The target is a GntR family transcriptional regulator, or possibly one domain of it: MLVQIDPSSTVPLFEQVAASLRRSLADGRPAAGQQLPPARELAAALEINVHTVLRAYALLRDEGLIDLRRRRGAVVIGGAPSRARLAELAEDLVREAKRAGVGLDELTGVLKEKYS

The starting antibody Fv, with heavy (HC) and light (LC) chains each numbered sequentially: VH: QVQLQQSGADLVRPGASVKLSCTASGFSISTSLMHWVKQRPEQGLEWIGRINPKRGSAKYAPKFQDKATLTADTSSNTAYLQLSSLTSEDTAVYYCGRFDEDDSWGQGTTLTVSS VL: DIVMTQSQKLMSTSVGDRVSITCKASQIVYNDVAWYQQKPGQSPKPLIYLASDRYTGVPDRFTGSGSGTDFTLTINNVQSDDLADYFCLQAYSNVNTFGAGTKLELK

Folding the sequences together gives this model.
Amino acid sequence: MLVQIDPSSTVPLFEQVAASLRRSLADGRPAAGQQLPPARELAAALEINVHTVLRAYALLRDEGLIDLRRRRGAVVIGGAPSRARLAELAEDLVREAKRAGVGLDELTGVLKEKYS
Amino acid sequence: QVQLQQSGADLVRPGASVKLSCTASGFSISTSLMHWVKQRPEQGLEWIGRINPKRGSAKYAPKFQDKATLTADTSSNTAYLQLSSLTSEDTAVYYCGRFDEDDSWGQGTTLTVSS
Amino acid sequence: DIVMTQSQKLMSTSVGDRVSITCKASQIVYNDVAWYQQKPGQSPKPLIYLASDRYTGVPDRFTGSGSGTDFTLTINNVQSDDLADYFCLQAYSNVNTFGAGTKLELK
């Protein structure tokens, strides 16, 4: 699994780490039931604070992509590729809605109509 | 079990240099960033810097760039903090640490700079 | 460097009280803040990371809150064993910085 960051970017490092990991999970790498690297090892490889990696892992947990366990680390949960792909599509949708001046209530209504 | 064993207390003269050690057991330092923290008597904690033992690369707080040199020897699983041109302001306890989900800190090394 | 300000240097409290220790960052650090407890003669003990997540073995009466620039460590039902110095740390930038610390003592 390759994580890429650009320290010169205006995007915070933890968001870059999360985006890179999310993309790998969307590709099924690592697979469900497998672990992400220990946060300290990834932080050493990237030469960034371990807390930056821990924050990225927390984002992935909150998105339902991994399960964070104190003794077992970050374990990829079942359905992670589909959830990661959905998360990426949702980000694109929100970006386009904001560009078009569509508010959250209107966007939610559009989603309700299409889901039904 | 993860442990960080630091070198013993040291008493040194002003103007001298000293090299403090931090030896790890239960993990290889080549897999982690190793951090150093200073604490003067009755004072707070100051982050000195960190080293990547595998690459030998270090990052320092600006206050310590001309005072501290961080090195490591992965074959002995030991990180080092060298302090140069010692003054009374360097009298402190120095901690090494591995920061992660279950932070590991050494016991501290007391350095006294006195004429 | 990001400055972490703990405006309270000393706080007096009683057993059973609720105490809040504050820490303010000089710029946005999101939730990349940790809290440490240090008792006399001991190494710092980690309490909280990512502003609100407890380290292993930390009692539920310790809670962290805040994001952005304003952070709080709250100790509910203070015990005599909680007499210590408390430090915040930002770990957002590659140059970490501690707050100056808050000493908690009993009245």

Every structure and binding outcome here is a prediction from modeled complexes, not a measurement.

## Round 1: LC L50D

Problem: LC Leu50, in CDR-L2, rests against the target's helical Leu54 and Arg55. What does L50D do?

Solution: The predicted loss is large, and the model cannot place the antibody reliably. Aspartate could pair with arginine, but a greasy contact probably matters more here.

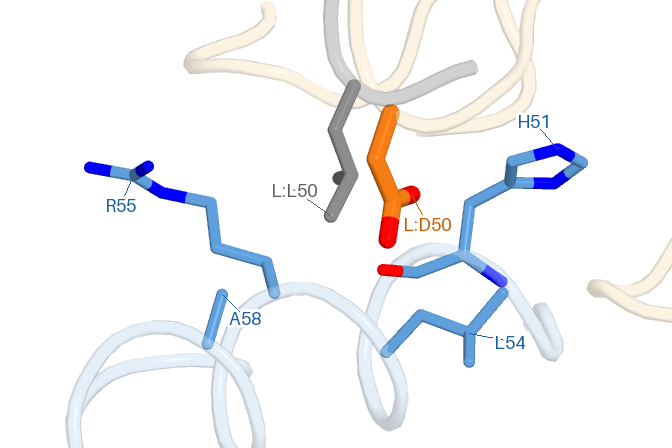
LC L50D, overlaid on the earlier pose, with the old side chain gray, the new one orange, and target His51, Leu54, Arg55 and Ala58 blue. Dashes in these pictures mark polar contacts in a single prediction; some don't hold up in repeat predictions, and the text doesn't count them.

## Round 2: LC N31D

Problem: LC Asn31, in CDR-L1, lies against target Arg55 and hydrogen-bonds to it. How does N31D fare?

Solution: Predicted affinity is higher, and N31D joins the baseline. Asp31 forms a salt bridge with Arg55, likely helping by adding opposite charge without changing shape much.

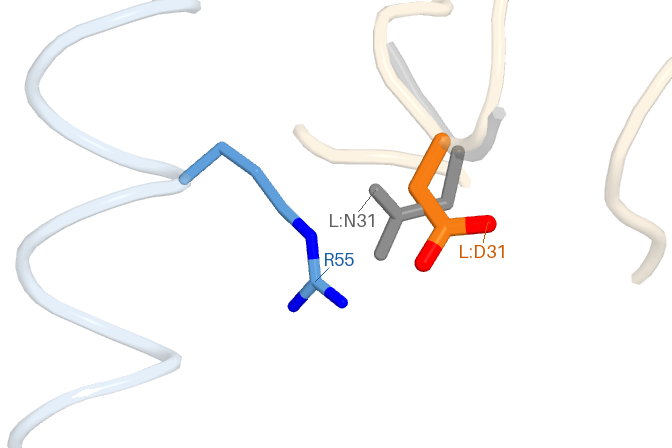
LC N31D with target Arg55.

## Round 3: LC Y55T

Problem: LC Tyr55, in CDR-L2, only grazes target His51 and Arg70. Does Y55T matter?

Solution: It brings a predicted gain and is carried forward. Thr55 merely brushes Arg70, so contacts don't explain the result. A compact side chain may fit better.

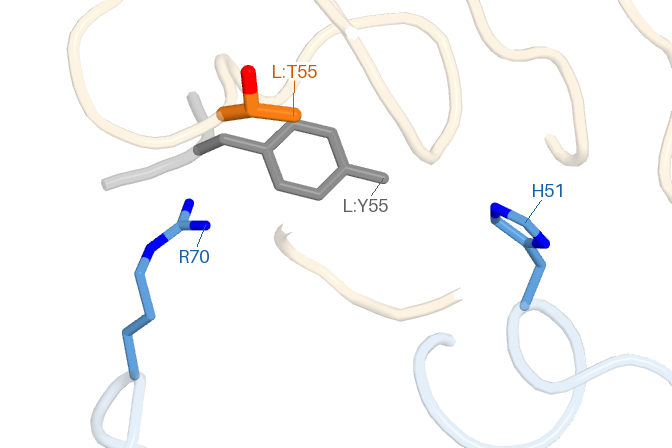
LC Y55T with target His51 and Arg70.

## Round 4: LC T55W

Problem: LC Thr55 sits just within reach of target Arg70. What follows from T55W?

Solution: The design is much less likely to bind, by the model, so threonine stays. Trp55 finds no lasting target contact, and its bulk may disturb the surrounding loops.

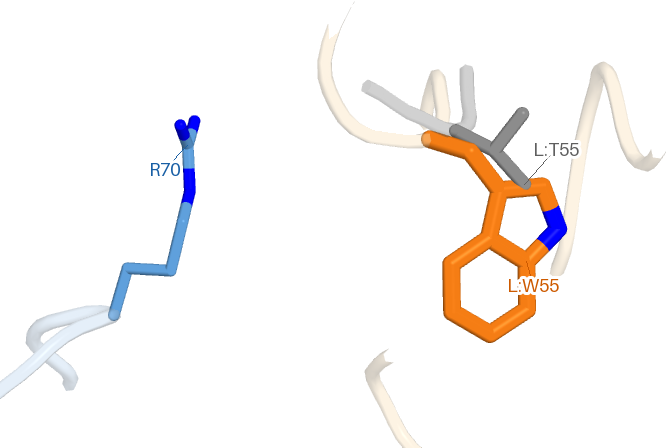
LC T55W with target Arg70.

## Round 5: HC D100G

Problem: HC Asp100, in CDR-H3, packs against target Arg40 and forms a salt bridge with it. What happens with D100G?

Solution: Predicted affinity holds about level, and the baseline stands. Gly100 only skims the target, but HC Phe99 and Asp102 gain backbone hydrogen bonds with Arg40, which may offset the lost bridge.

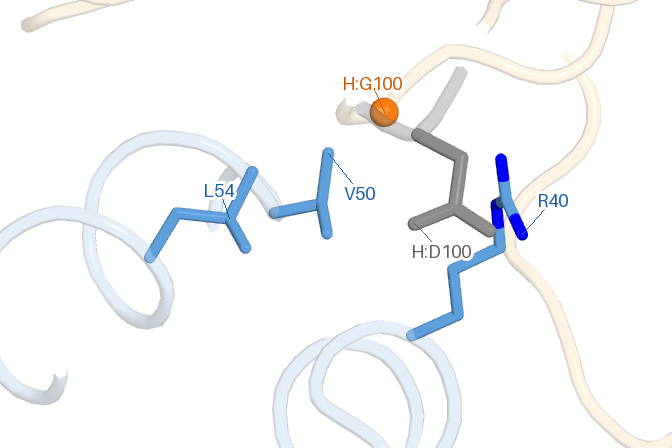
HC D100G with target Arg40, Val50 and Leu54.

## Round 6: LC R54W

Problem: LC Arg54, in CDR-L2, shares a backbone hydrogen bond with target Arg70. What about R54W?

Solution: The prediction hardly moves, and arginine stays. Trp54 keeps the bond, which presumably depends little on the side chain.

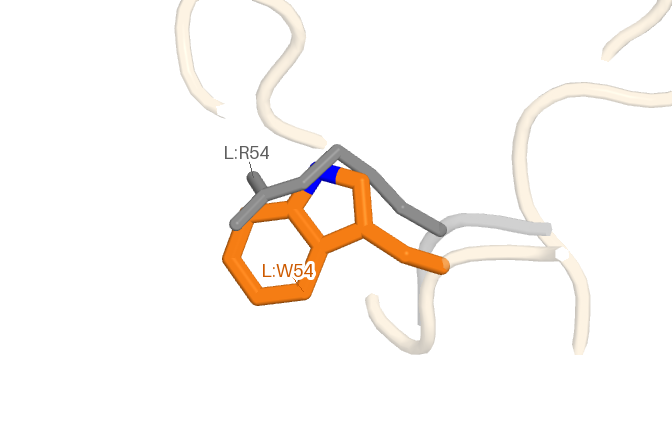
LC R54W, with no target residue near enough to draw.

## Round 7: LC Y49E

Problem: LC Tyr49, a framework residue, leans on target Leu54. How does Y49E turn out?

Solution: Predicted affinity is far lower, so tyrosine remains. Glu49 contacts target His51 instead, and among other shifts, HC Asp100 loses its bridge to target Arg40. A carboxylate is probably a poor substitute for a ring covering leucine.

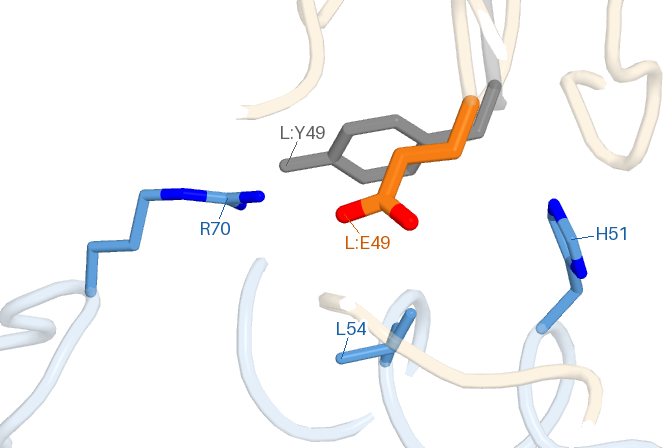
LC Y49E with target His51, Leu54 and Arg70.

## Round 8: HC S32G

Problem: HC Ser32, in CDR-H1, makes only faint contact with target Arg40 and Ala44 in the baseline. What does S32G change?

Solution: A large predicted loss rules it out. Gly32 has the same faint contacts, and HC Thr31 even gains a hydrogen bond to Arg40. Contacts offer no explanation, though glycine may loosen the loop.

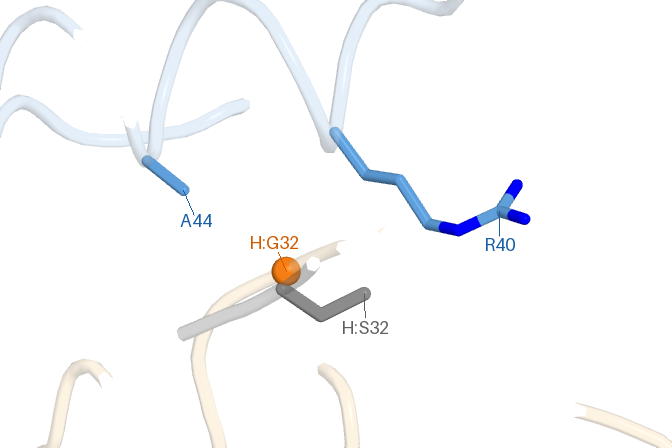
HC S32G with target Arg40 and Ala44.

## Round 9: HC E101R

Problem: HC Glu101, in CDR-H3, lies against target Leu54. What comes of reversing its charge with E101R?

Solution: The design is about as likely to bind, by the model, and glutamate stays. Arg101 also packs against Leu54, suggesting that this contact uses the carbon stem both residues share.

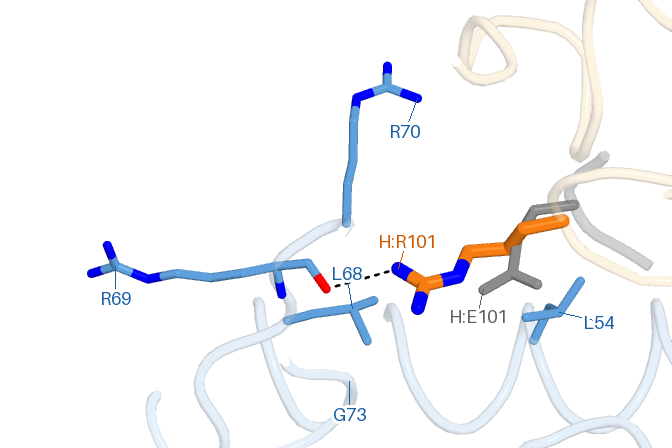
HC E101R with target Leu54, Leu68, Arg69, Arg70 and Gly73.

## Round 10: HC E101W

Problem: How does E101W compare, placing an aromatic ring where HC Glu101 meets target Leu54?

Solution: It is a predicted loss and is dropped. Trp101 reaches target Ala39 and Val50 as well as Leu54, but LC Ala91 stops packing against target Asn49. A rigid ring may nudge the interface where flexible chains adapt.

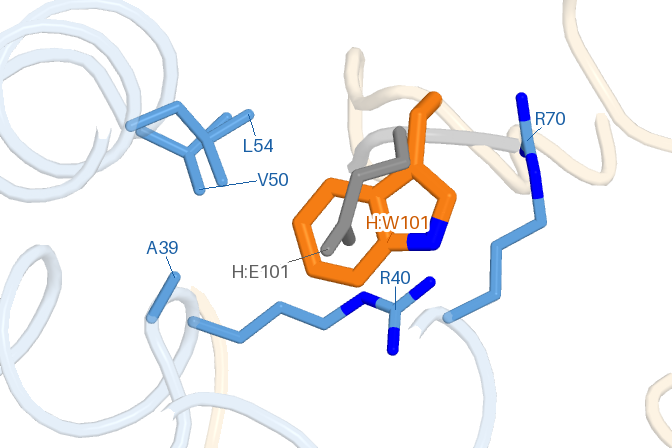
HC E101W with target Ala39, Arg40, Val50, Leu54 and Arg70.

## Round 11: HC R55K

Problem: HC Arg55, in CDR-H2, forms a salt bridge with target Glu47 and a hydrogen bond to the backbone of target Ala45. What is the effect of R55K?

Solution: Predicted affinity is essentially unchanged, as is the baseline. Lys55 makes both interactions, so either long, positive side chain seems to serve.

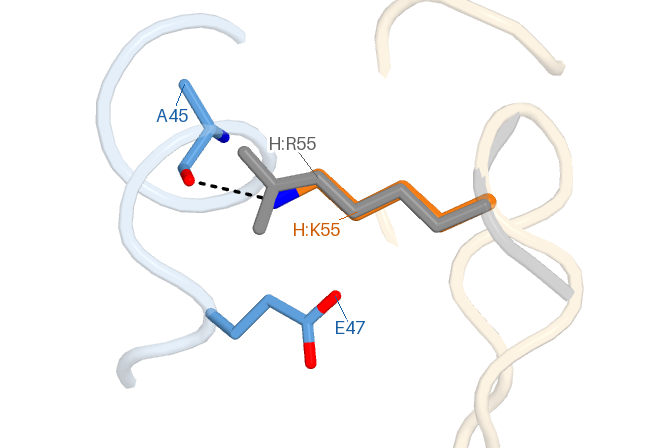
HC R55K with target Ala45 and Glu47.

## Round 12: LC Y92W

Problem: LC Tyr92, in CDR-L3, lightly brushes target Pro12 and Asn49. Where does Y92W lead?

Solution: To a large predicted loss, so Tyr92 stays. Trp92 packs against target Phe14, while LC Tyr30 loses its contact with Pro12. The different ring shape may unsettle that neighbor.

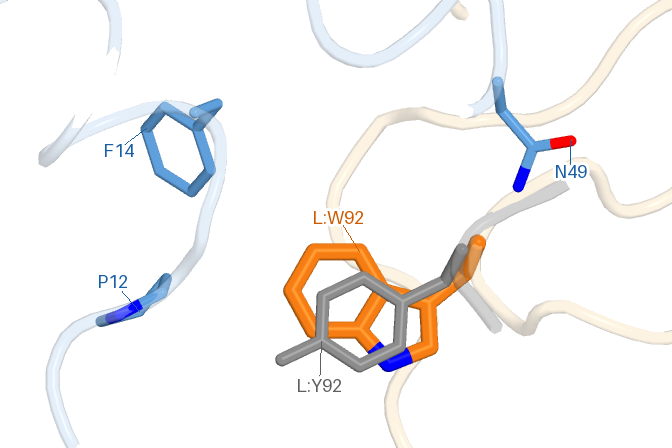
LC Y92W with target Pro12, Phe14 and Asn49.

## Round 13: LC T55Q

Problem: LC Thr55 grazes target Arg70. How does the longer, polar side chain of T55Q fare?

Solution: Predicted affinity falls sharply, and threonine is retained. Gln55 still just grazes Arg70, but contacts elsewhere reshuffle, and the bridge from HC Asp100 to target Arg40 disappears. With tyrosine and tryptophan also trailing threonine, this position seems to prefer something short.

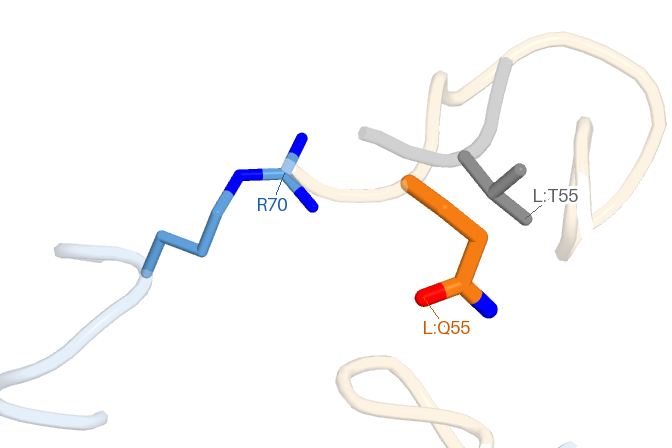
LC T55Q with target Arg70.

## Round 14: LC Y92I

Problem: LC Tyr92 has only glancing contact with target Pro12 and Asn49. What does the branched side chain of Y92I do?

Solution: The design is less likely to bind, by the model, and is set aside. Ile92 has no consistent target contact. Since tryptophan also loses, tyrosine's particular shape may support the loop.

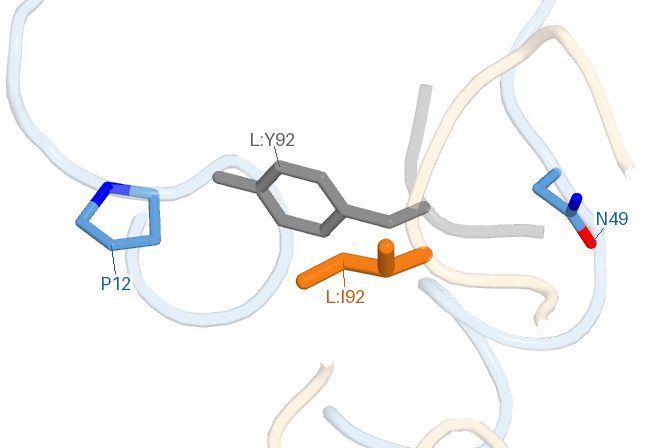
LC Y92I with target Pro12 and Asn49.

## Round 15: HC T31S

Problem: HC Thr31, in CDR-H1, rests on target Glu41. Does removing a methyl group with T31S make a difference?

Solution: The prediction is about even, and Thr31 stays. Ser31 keeps the Glu41 contact while some others shift, so the methyl appears dispensable.

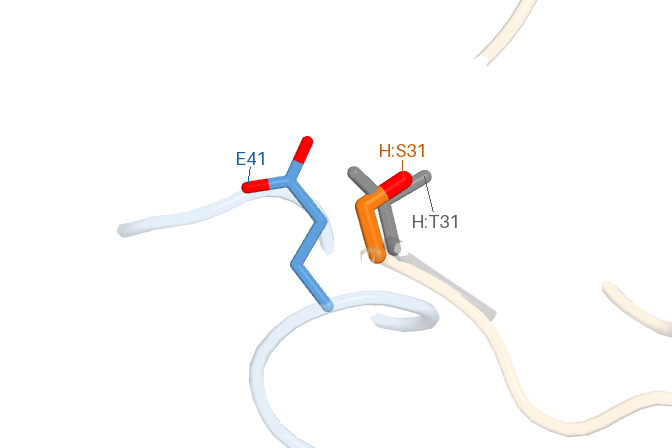
HC T31S with target Glu41.

## Round 16: LC D32I

Problem: LC Asp32, in CDR-L1, barely reaches target His51, Thr52 and Arg55. What happens with D32I?

Solution: The design is more likely to bind, by the model, and D32I enters the baseline. Ile32 packs against His51 and Arg55. Histidine's ring and arginine's stem probably suit a hydrophobic neighbor better than a poorly paired charge.

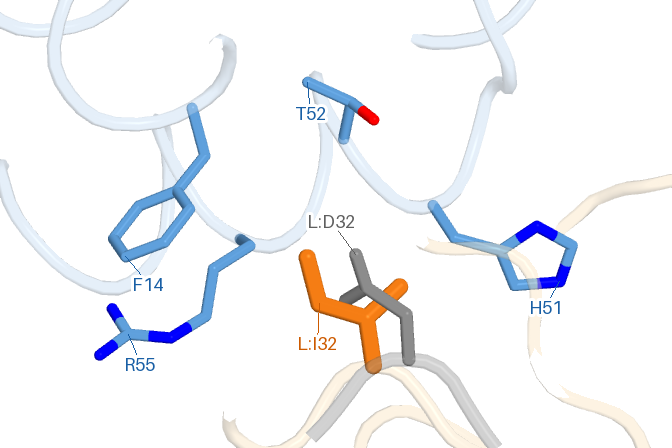
LC D32I with target Phe14, His51, Thr52 and Arg55.

## Round 17: LC N96Q

Problem: LC Asn96, in CDR-L3, hydrogen-bonds to target Asn49. What does lengthening it with N96Q do?

Solution: Predicted affinity is about the same, so asparagine remains. Gln96 keeps the bond and adds packing, and HC Arg50 gains a hydrogen bond to Asn49. Either amide appears sufficient.

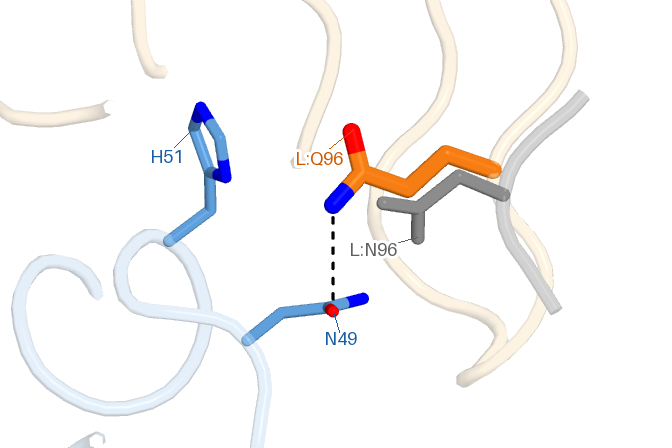
LC N96Q with target Asn49 and His51.

## The resulting design

The best design carries LC N31D/D32I/Y55T. Its modeled interface is confident, and its predicted affinity is far higher than at the start.

Its sequence: VH: QVQLQQSGADLVRPGASVKLSCTASGFSISTSLMHWVKQRPEQGLEWIGRINPKRGSAKYAPKFQDKATLTADTSSNTAYLQLSSLTSEDTAVYYCGRFDEDDSWGQGTTLTVSS VL: DIVMTQSQKLMSTSVGDRVSITCKASQIVYDIVAWYQQKPGQSPKPLIYLASDRTTGVPDRFTGSGSGTDFTLTINNVQSDDLADYFCLQAYSNVNTFGAGTKLELK

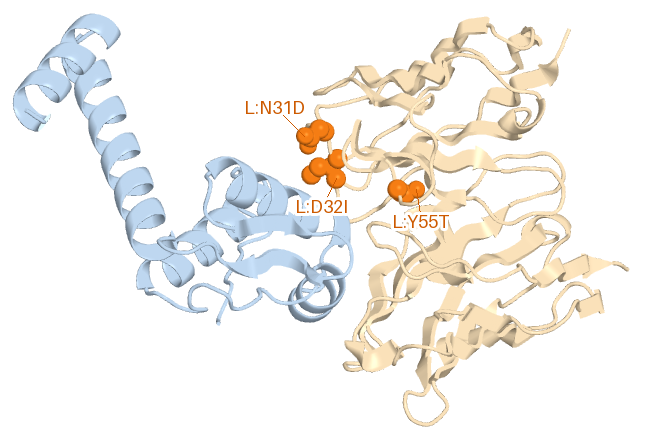
The final complex, with the target pale blue, the binder pale orange, and substituted side chains as orange spheres.

## What this target wants

The predictions favor hydrophobic cover over target His51, Leu54 and Arg55, supplied by LC Ile32, Tyr49 and Leu50. Acidic residues fare poorly at all three positions, yet aspartate is favored next door at LC 31, where it pairs with Arg55.

Target Glu47 is met by HC Arg50, Asn52, Ser57 and a positive residue at HC 55. Target Asn49 takes hydrogen bonds from the CDR-L3 backbone and an amide at LC 96. HC Asp100 pairs with target Arg40, though glycine does about as well. HC Asp102 bridges to target Arg70 and Arg71, and LC Tyr30 covers target Pro12 and Phe14, but neither position is tested.

Even lightly touching positions matter: the model prefers threonine at LC 55, tyrosine at LC 92, and serine over glycine at HC 32. It disfavors tryptophan at LC 55, LC 92 and HC 101, even where the ring adds contacts.